Q: The target is spermine/spermidine acetyltransferase from Clostridium.

Target sequence: MVGFLVYDYDEKLAGWSFSRFMIDIKYQNKGFGAKALERFLEFFRNKFPNQDLYTSVEIDNEVTIKLYEKYGFTKKDSFEYKIEETTCREFRMLKEAW

Starting binder: GKRVKLIFPDDENGRFYFVEVEFSGPNSPEAAEKLVDIFEKYMKEGSSDFEKLRESLEELAKEQDEEEAEAIRIFLQLLDQVR

Structure prediction before any mutation:
């Protein structure tokens, strides 16, 4: 097993979203993130045709942002939230139905 | 409900495949988050102590309603088959 992700329909976005996309550290930087994302997007299009797909990513995660942009995600918004004493800043990204 | 996908390499075809568990009970968001946190810790620790993972997931299942507890047990069974 090389990684995992979580996806569901987000009622606040009124659309499908995936999160927690993670490749195991021992498999990172081997192109497995791109292959896994490509495979997930193929699965999603087949199961949920004509649906938009959201994700989010920390604003300073340049590697993941570039990966998502390569696969047709565009930045739509940014938002902040606090978990305890840590401020988190993320982009909301969208891939329109394909 | 929340859907968790495990990602596996398919060396025969050069493609990845998924195994999916859906959390659909009344507390599914919270239960799925706790399961994912436990599983992330296991992976970050080198995926080496499966019995510790099993114990953690079994304890989590005891804290959940029947539907979420069953989803956690299915997830654990799938992990055990493919580890």
């Amino acid at each position: 097993m090389v990684g995992f992700l979580v996806y569901d329909y987000d009622e606040k976005l009124a659309g499908w979203s995936f999160s927690r996309f993670m490749i195991d550290i021992k498999y990172q930087n081997k192109g497995f993130g791109a292959k896994a994302l490509e495979r997930f997007l193929e699965f999603f299009r087949n199961k949920f045709p004509n649906q938009d797909l959201y994700t989010s990513v920390e604003i300073d995660n340049e590697v993941t942002i570039k990966l998502y942009e390569k696969y047709g995600f565009t930045k739509k918004d940014s938002f902040e939230y606090k978990i305890e004493e840590t401020t988190c800043r993320e982009f909301r990204m969208l891939k329109e139905a394909w | 409900g929340k859907r968790v996908k495990l990602i596996f390499p398919d060396d025969e075809n050069g493609r990845f495949y998924f195994v999916e568990v859906e959390f659909s009970g009344p507390n599914s968001p919270e239960a799925a988050e706790k399961l994912v946190d436990i599983f992330e810790k296991y992976m970050k620790e080198g995926s080496s102590d499966f019995e510790k993972l099993r114990e953690s997931l079994e304890e989590l299942a005891k804290e959940q309603d029947e539907e979420e507890a069953e989803a956690i047990r299915i997830f654990l069974q799938l992990l055990d088959q493919v580890r």

A: All structures and changes in binding here are predictions, not measurements.

Q: How does the candidate E40D/S47A compare with the starting binder?

A: It ranks far worse. In the binder's first helix, Glu40 lies against the target's Phe4 and Met22 and forms a salt bridge with its Arg20, while the binder's loop residue Ser47 grazes target Asp24. The candidate cannot be placed reliably on the target, so neither swap can be singled out.

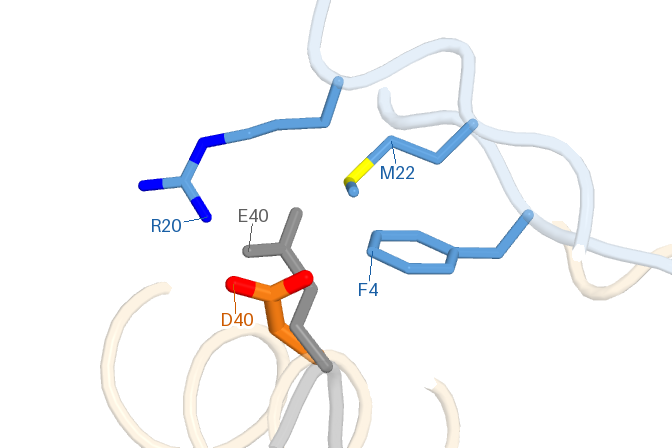
Binder swap E40D, with the old side chain gray, the new one orange, and target Phe4, Arg20 and Met22 blue. In every panel, a dashed line is a polar contact in that particular model; only those that persist from model to model count as bonds in the text.

Q: What about E20N/E40D?

A: Predicted binding is again far weaker, with no dependable placement. This candidate also replaces Glu20, on the binder's second strand, which hydrogen-bonds to target Tyr7. Suspicion falls on the shared Asp40, which holds its charge closer to the backbone and suits a helix less well, but that swap never appears alone.

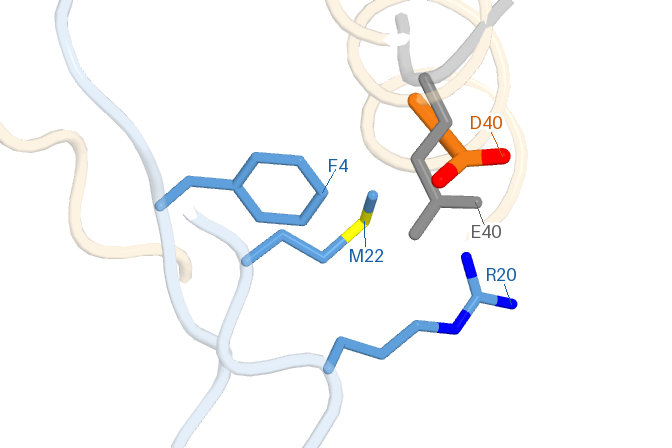
E40D beside the target's Phe4, Arg20 and Met22.

Q: And G1N/R3L, on the first strand?

A: It ranks about the same, leaving the starting binder as the incumbent. Binder position 1 only skims the target either way. Leu3 loses one of arginine's hydrogen bonds to target Tyr7 but keeps the backbone pairing, and it removes a positive charge near target Lys47. Those effects may cancel.

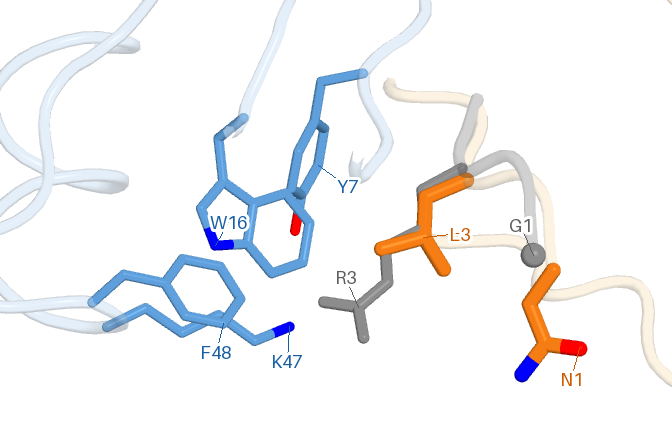
R3L and G1N with target Tyr7, Trp16, Lys47 and Phe48.

Q: What does E33V do in the first helix?

A: The candidate is expected to be a weaker binder and is dropped. Binder Glu33 forms a salt bridge with target Arg20, which valine hardly reaches. The lost charge pair could matter, as could valine's branching next to the backbone, which helices tend to disfavor.

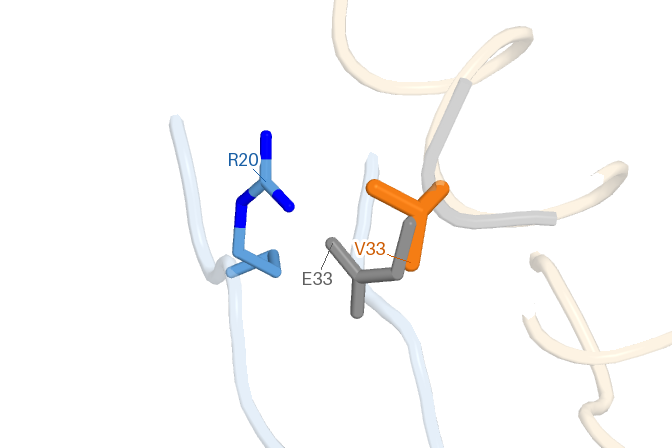
E33V and the target's Arg20.

Q: How does F16W/F39L fare?

A: It ranks better and becomes the incumbent. On the second strand, Trp16 keeps phenylalanine's contacts with target Val2, Phe32, Lys35 and Ala36, and rests against target Arg39 in place of a backbone hydrogen bond. In the first helix, Leu39 stays on target Phe4 but leaves target Met1, which binder Leu79 now meets. The broader ring plausibly covers its patch better, though either swap could be responsible.

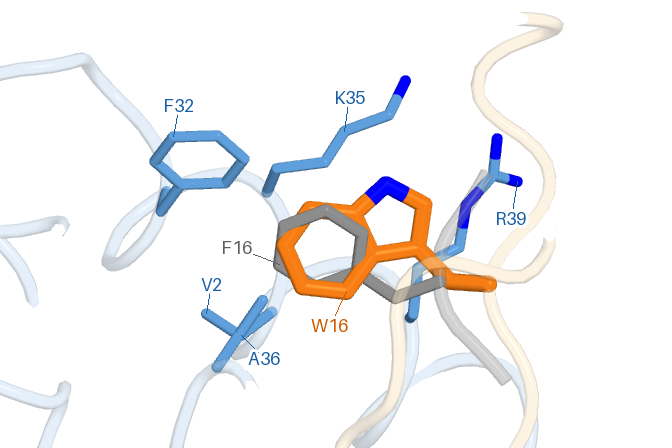
F16W among target Val2, Phe32, Lys35, Ala36 and Arg39.

Q: What comes of I7M, on the first strand?

A: Predicted binding is essentially unchanged, so Ile7 stays. Methionine preserves the backbone hydrogen bonds to target Val2 and Gly3 and extends to target Phe21, while binder Lys5 loses its packing against target Leu5. It looks like an even trade.

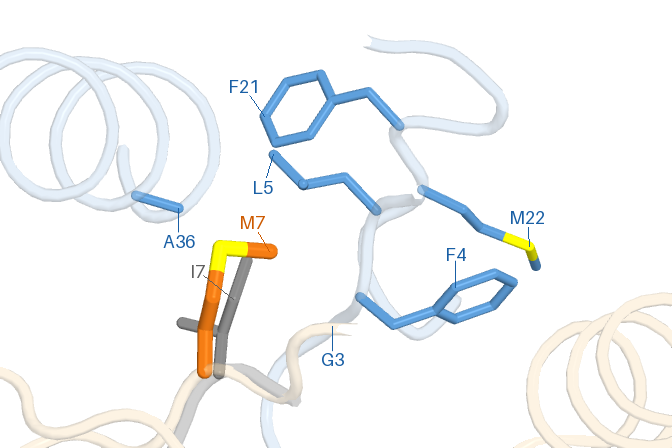
I7M with target Gly3, Phe4, Leu5, Phe21, Met22 and Ala36.

Q: And E40A?

A: It ranks level with the incumbent and is not kept. In this incumbent, binder Glu40 leans on target Met22 with no steady salt bridge, and alanine meets target Phe4 instead. The glutamate side chain therefore seems dispensable in this setting.

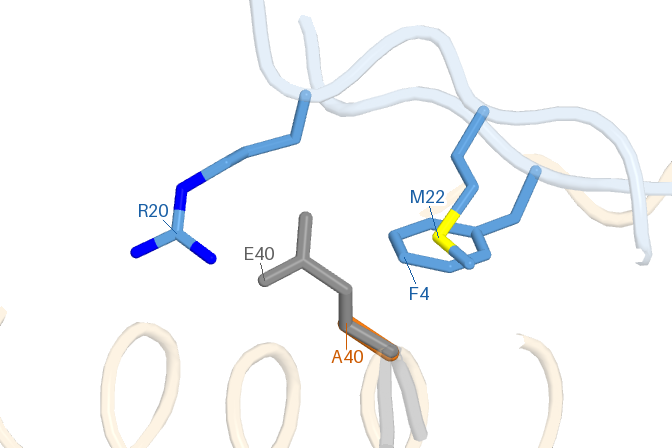
E40A near target Phe4, Arg20 and Met22.

Q: Where does L6F/E40M land?

A: It ranks worse. On the first strand, Phe6 retains leucine's contact with target Met1, and binder Met40 retains the one with target Met22. Both also reach target Phe4, yet binder Lys2 and Val36 lose touch with target Val6. Extra bulk around Phe4 may shift the binder, and neither swap carries forward.

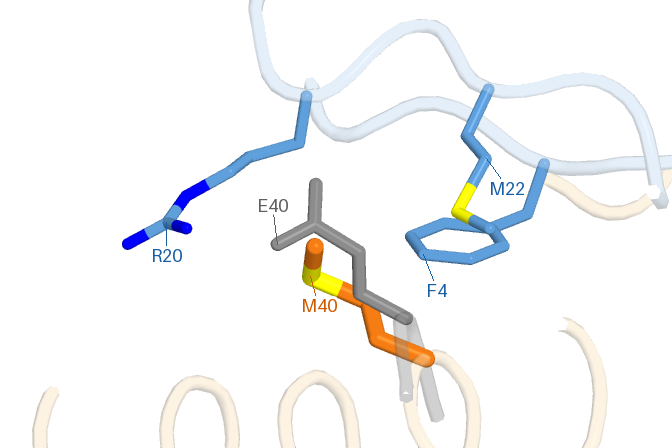
E40M alongside target Phe4, Arg20 and Met22.

Q: What about E33L/E45K, both in the first helix?

A: The ranking hardly moves, and the incumbent stays. Leu33 gives up the salt bridge to target Arg20, while position 45 goes from no lasting contact to brushing target Ile25. Binder Ile7 and Glu40 pick up target Val2 and Phe4, respectively. Either these gains compensate, or the earlier cost of E33V owes more to valine's shape than to the missing charge.

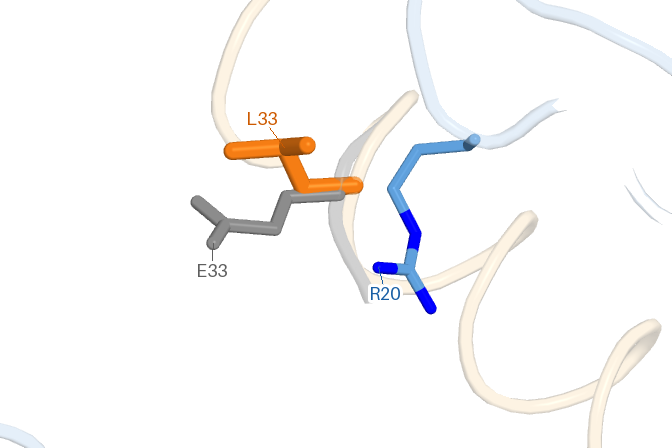
E33L and the target's Arg20.

Q: How does W16F/V36A compare?

A: It is expected to bind about as well, and is not adopted. Phe16 returns to its backbone hydrogen bond with target Arg39. In the first helix, Ala36 keeps valine's contacts with target Phe4 and Arg20 but not Val6. Tryptophan may thus be inessential, unless alanine offsets its removal.

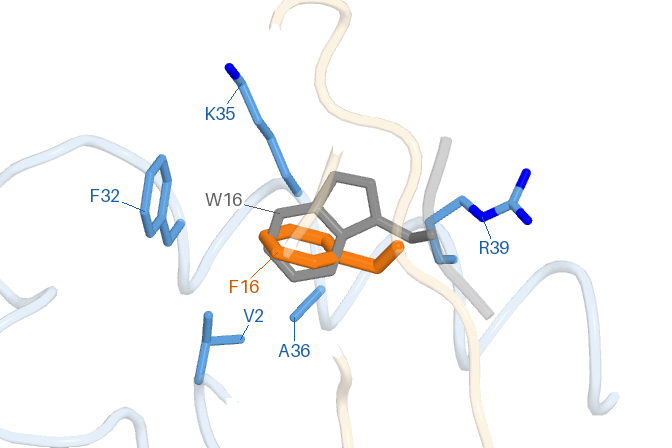
W16F with target Val2, Phe32, Lys35, Ala36 and Arg39.

Q: What happens with K5L, on the first strand?

A: Predicted binding is far stronger, making this the incumbent. Like lysine, leucine pairs its backbone with target Leu5 and sits among the target's Leu5, Tyr7, Phe40 and Phe43. That patch is largely hydrophobic, so leucine probably fills it without the cost of partly burying a charge. Its neighbors gain too: binder Ile7 adds target Val2 and Phe21, and binder Phe18 adds target Phe43.

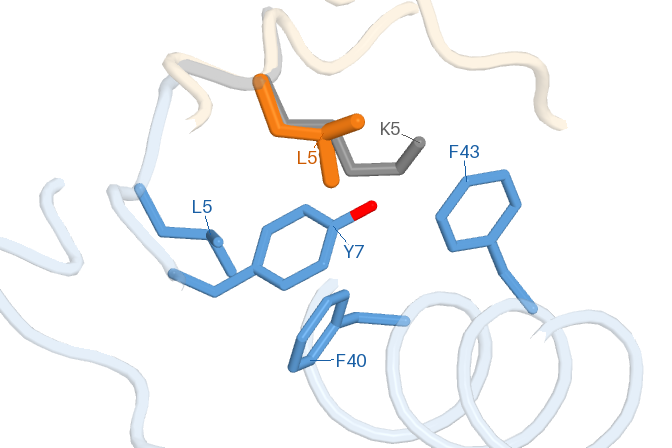
K5L among target Leu5, Tyr7, Phe40 and Phe43.

Q: And L39F/G46L?

A: That candidate ranks far worse and is set aside. Phe39 regains target Met1, and the loop's Leu46 settles against target Ile25, which glycine only skirts. However, binder Leu5 loses target Tyr7, binder Ile7 loses target Phe21, and binder Val36 loses target Val6. Replacing a flexible glycine may strain the loop, or the larger ring may displace the helix; the pair cannot tell these apart.

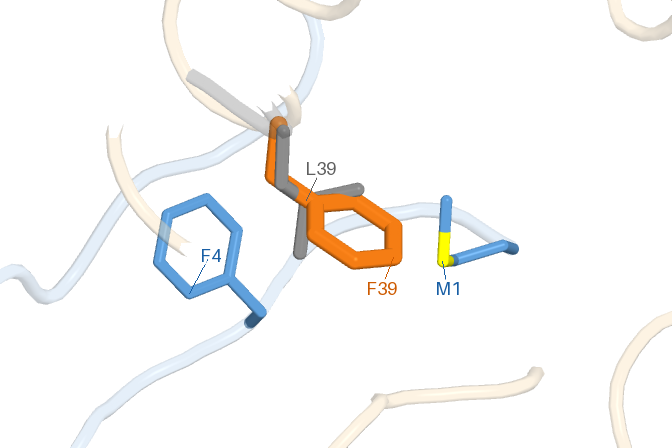
L39F beside target Met1 and Phe4.

Q: What is the effect of V4Q, on the first strand?

A: A weaker binder is expected, so Val4 remains. Valine has only glancing contact with target Leu5 and Val6. Glutamine lies against target Tyr7 and takes over the backbone hydrogen bond from binder Arg3, while binder Lys2 loses target Val6 and Asp8. This suggests the strand pairing slips into a less favorable alignment.

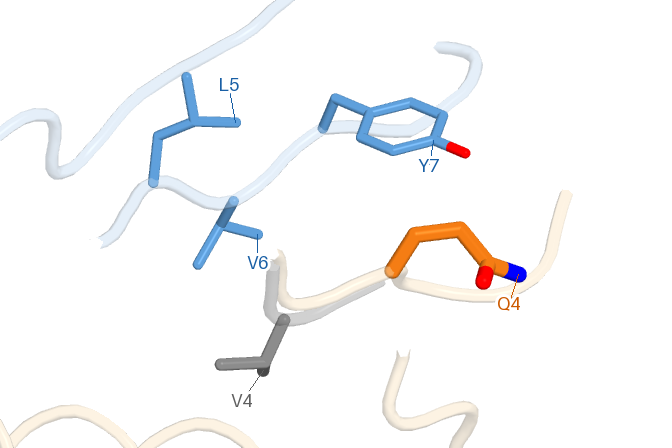
V4Q with target Leu5, Val6 and Tyr7.

Q: How about K2P/V36A/M43L?

A: It ranks better, and all three swaps enter the incumbent. Pro2 and Ala36 both let go of target Val6 while keeping their other partners. In the first helix, Leu43 matches methionine, touching target Met1, Gly3, Phe4, Met22 and Asp24 and bonding to the backbone of target Ile25. Binder Ser47 gains a hydrogen bond to target Lys26, but the contacts do not clearly explain the improvement.

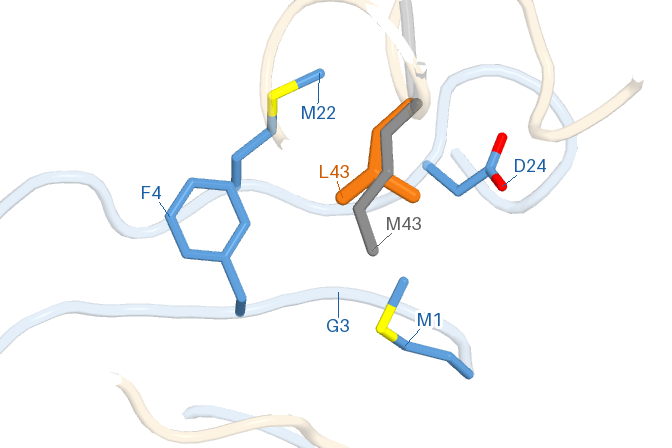
M43L among target Met1, Gly3, Phe4, Met22 and Asp24.

Q: What does F8H/P29R give?

A: Stronger predicted binding, and a new incumbent. On the first strand, His8 stays against target Met1 and adds a hydrogen bond to its backbone, which phenylalanine's ring cannot offer. In the first helix, Arg29 forms a salt bridge with target Asp8, where proline has no stable contact. Binder Val82 and Arg83 also bond to the Met1 backbone, though binder Glu33 loses its bridge to target Arg20. Either swap could supply the gain.

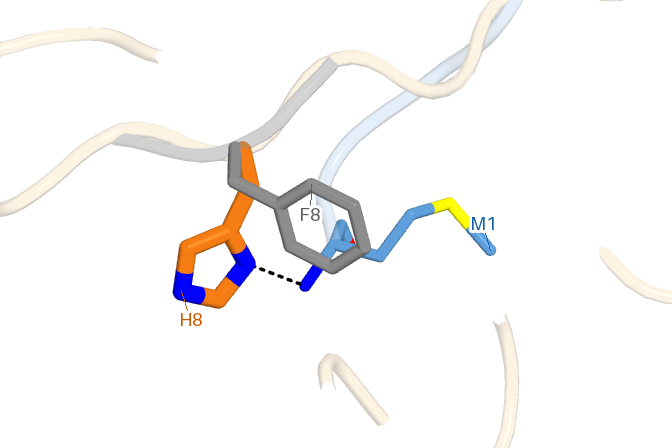
F8H next to the target's Met1.

Q: And I7M/P9Y, both on the first strand?

A: This candidate ranks better and replaces the incumbent. Met7 keeps isoleucine's backbone bonds and its contacts with target Gly3, Phe4, Phe21 and Ala36, and Tyr9 keeps proline's with target Phe32. Both stop packing against target Val2, while binder Tyr42 gains target Met1. Since I7M alone is neutral in an earlier incumbent, tyrosine, an aromatic residue well suited to strands, may be the contributor, but the surroundings have changed and the swaps could cooperate.

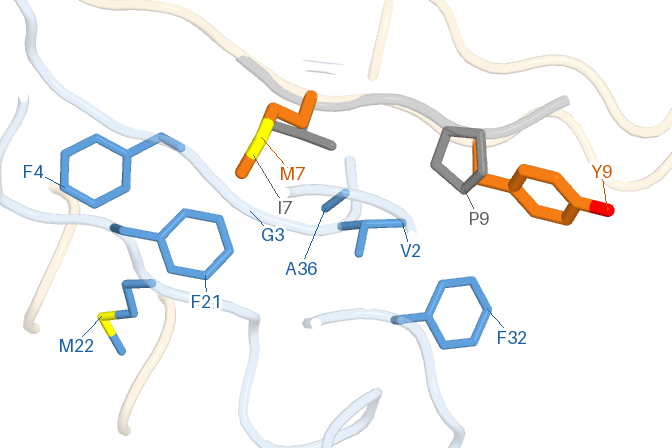
I7M and P9Y with target Val2, Gly3, Phe4, Phe21, Met22, Phe32 and Ala36.

Q: Which design is best overall?

A: That last candidate, which ranks far better than the start and has a confidently predicted interface. It carries K2P/K5L/I7M/F8H/P9Y/F16W/P29R/V36A/F39L/M43L.

Final binder: GPRVLLMHYDDENGRWYFVEVEFSGPNSREAAEKLADILEKYLKEGSSDFEKLRESLEELAKEQDEEEAEAIRIFLQLLDQVR

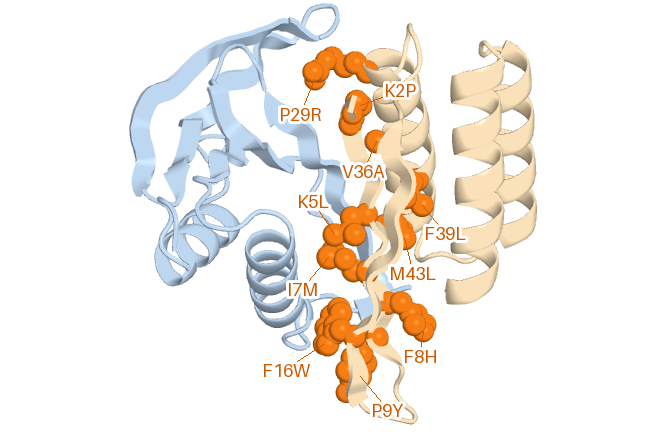
The whole final complex, with the target pale blue, the binder pale orange and side chains that differ from the start as orange spheres.

Q: So what does this target want from a binder?

A: The predictions favor a first strand whose positions 3, 5 and 7 pair with the target's backbone between Val2 and Tyr7. The clearest preference is for leucine over lysine at binder position 5, facing target Leu5, Tyr7, Phe40 and Phe43. A nonpolar chain at 7 and aromatic rings at 9, 16 and 18 extend that coverage along the target helix running through Phe32 and Phe43.

On the binder's first helix, the favored design has a small nonpolar residue at 36 and leucines at 39 and 43 around target Phe4, with acidic residues at 33, 37 and 40 facing target Arg20, although the charges at 33 and 40 each appear replaceable. His8 gives the binder a hydrogen bond to target Met1; it arrives with Arg29, whose salt bridge does not persist in the final model.

The predictions disfavor glutamine at binder position 4 and valine at 33. Candidates with Asp40, with Phe6 plus Met40, or with Phe39 plus Leu46 also rank lower, though the individual blame is uncertain. Added local contact seems a poor bargain when it disturbs the fit along the paired strands.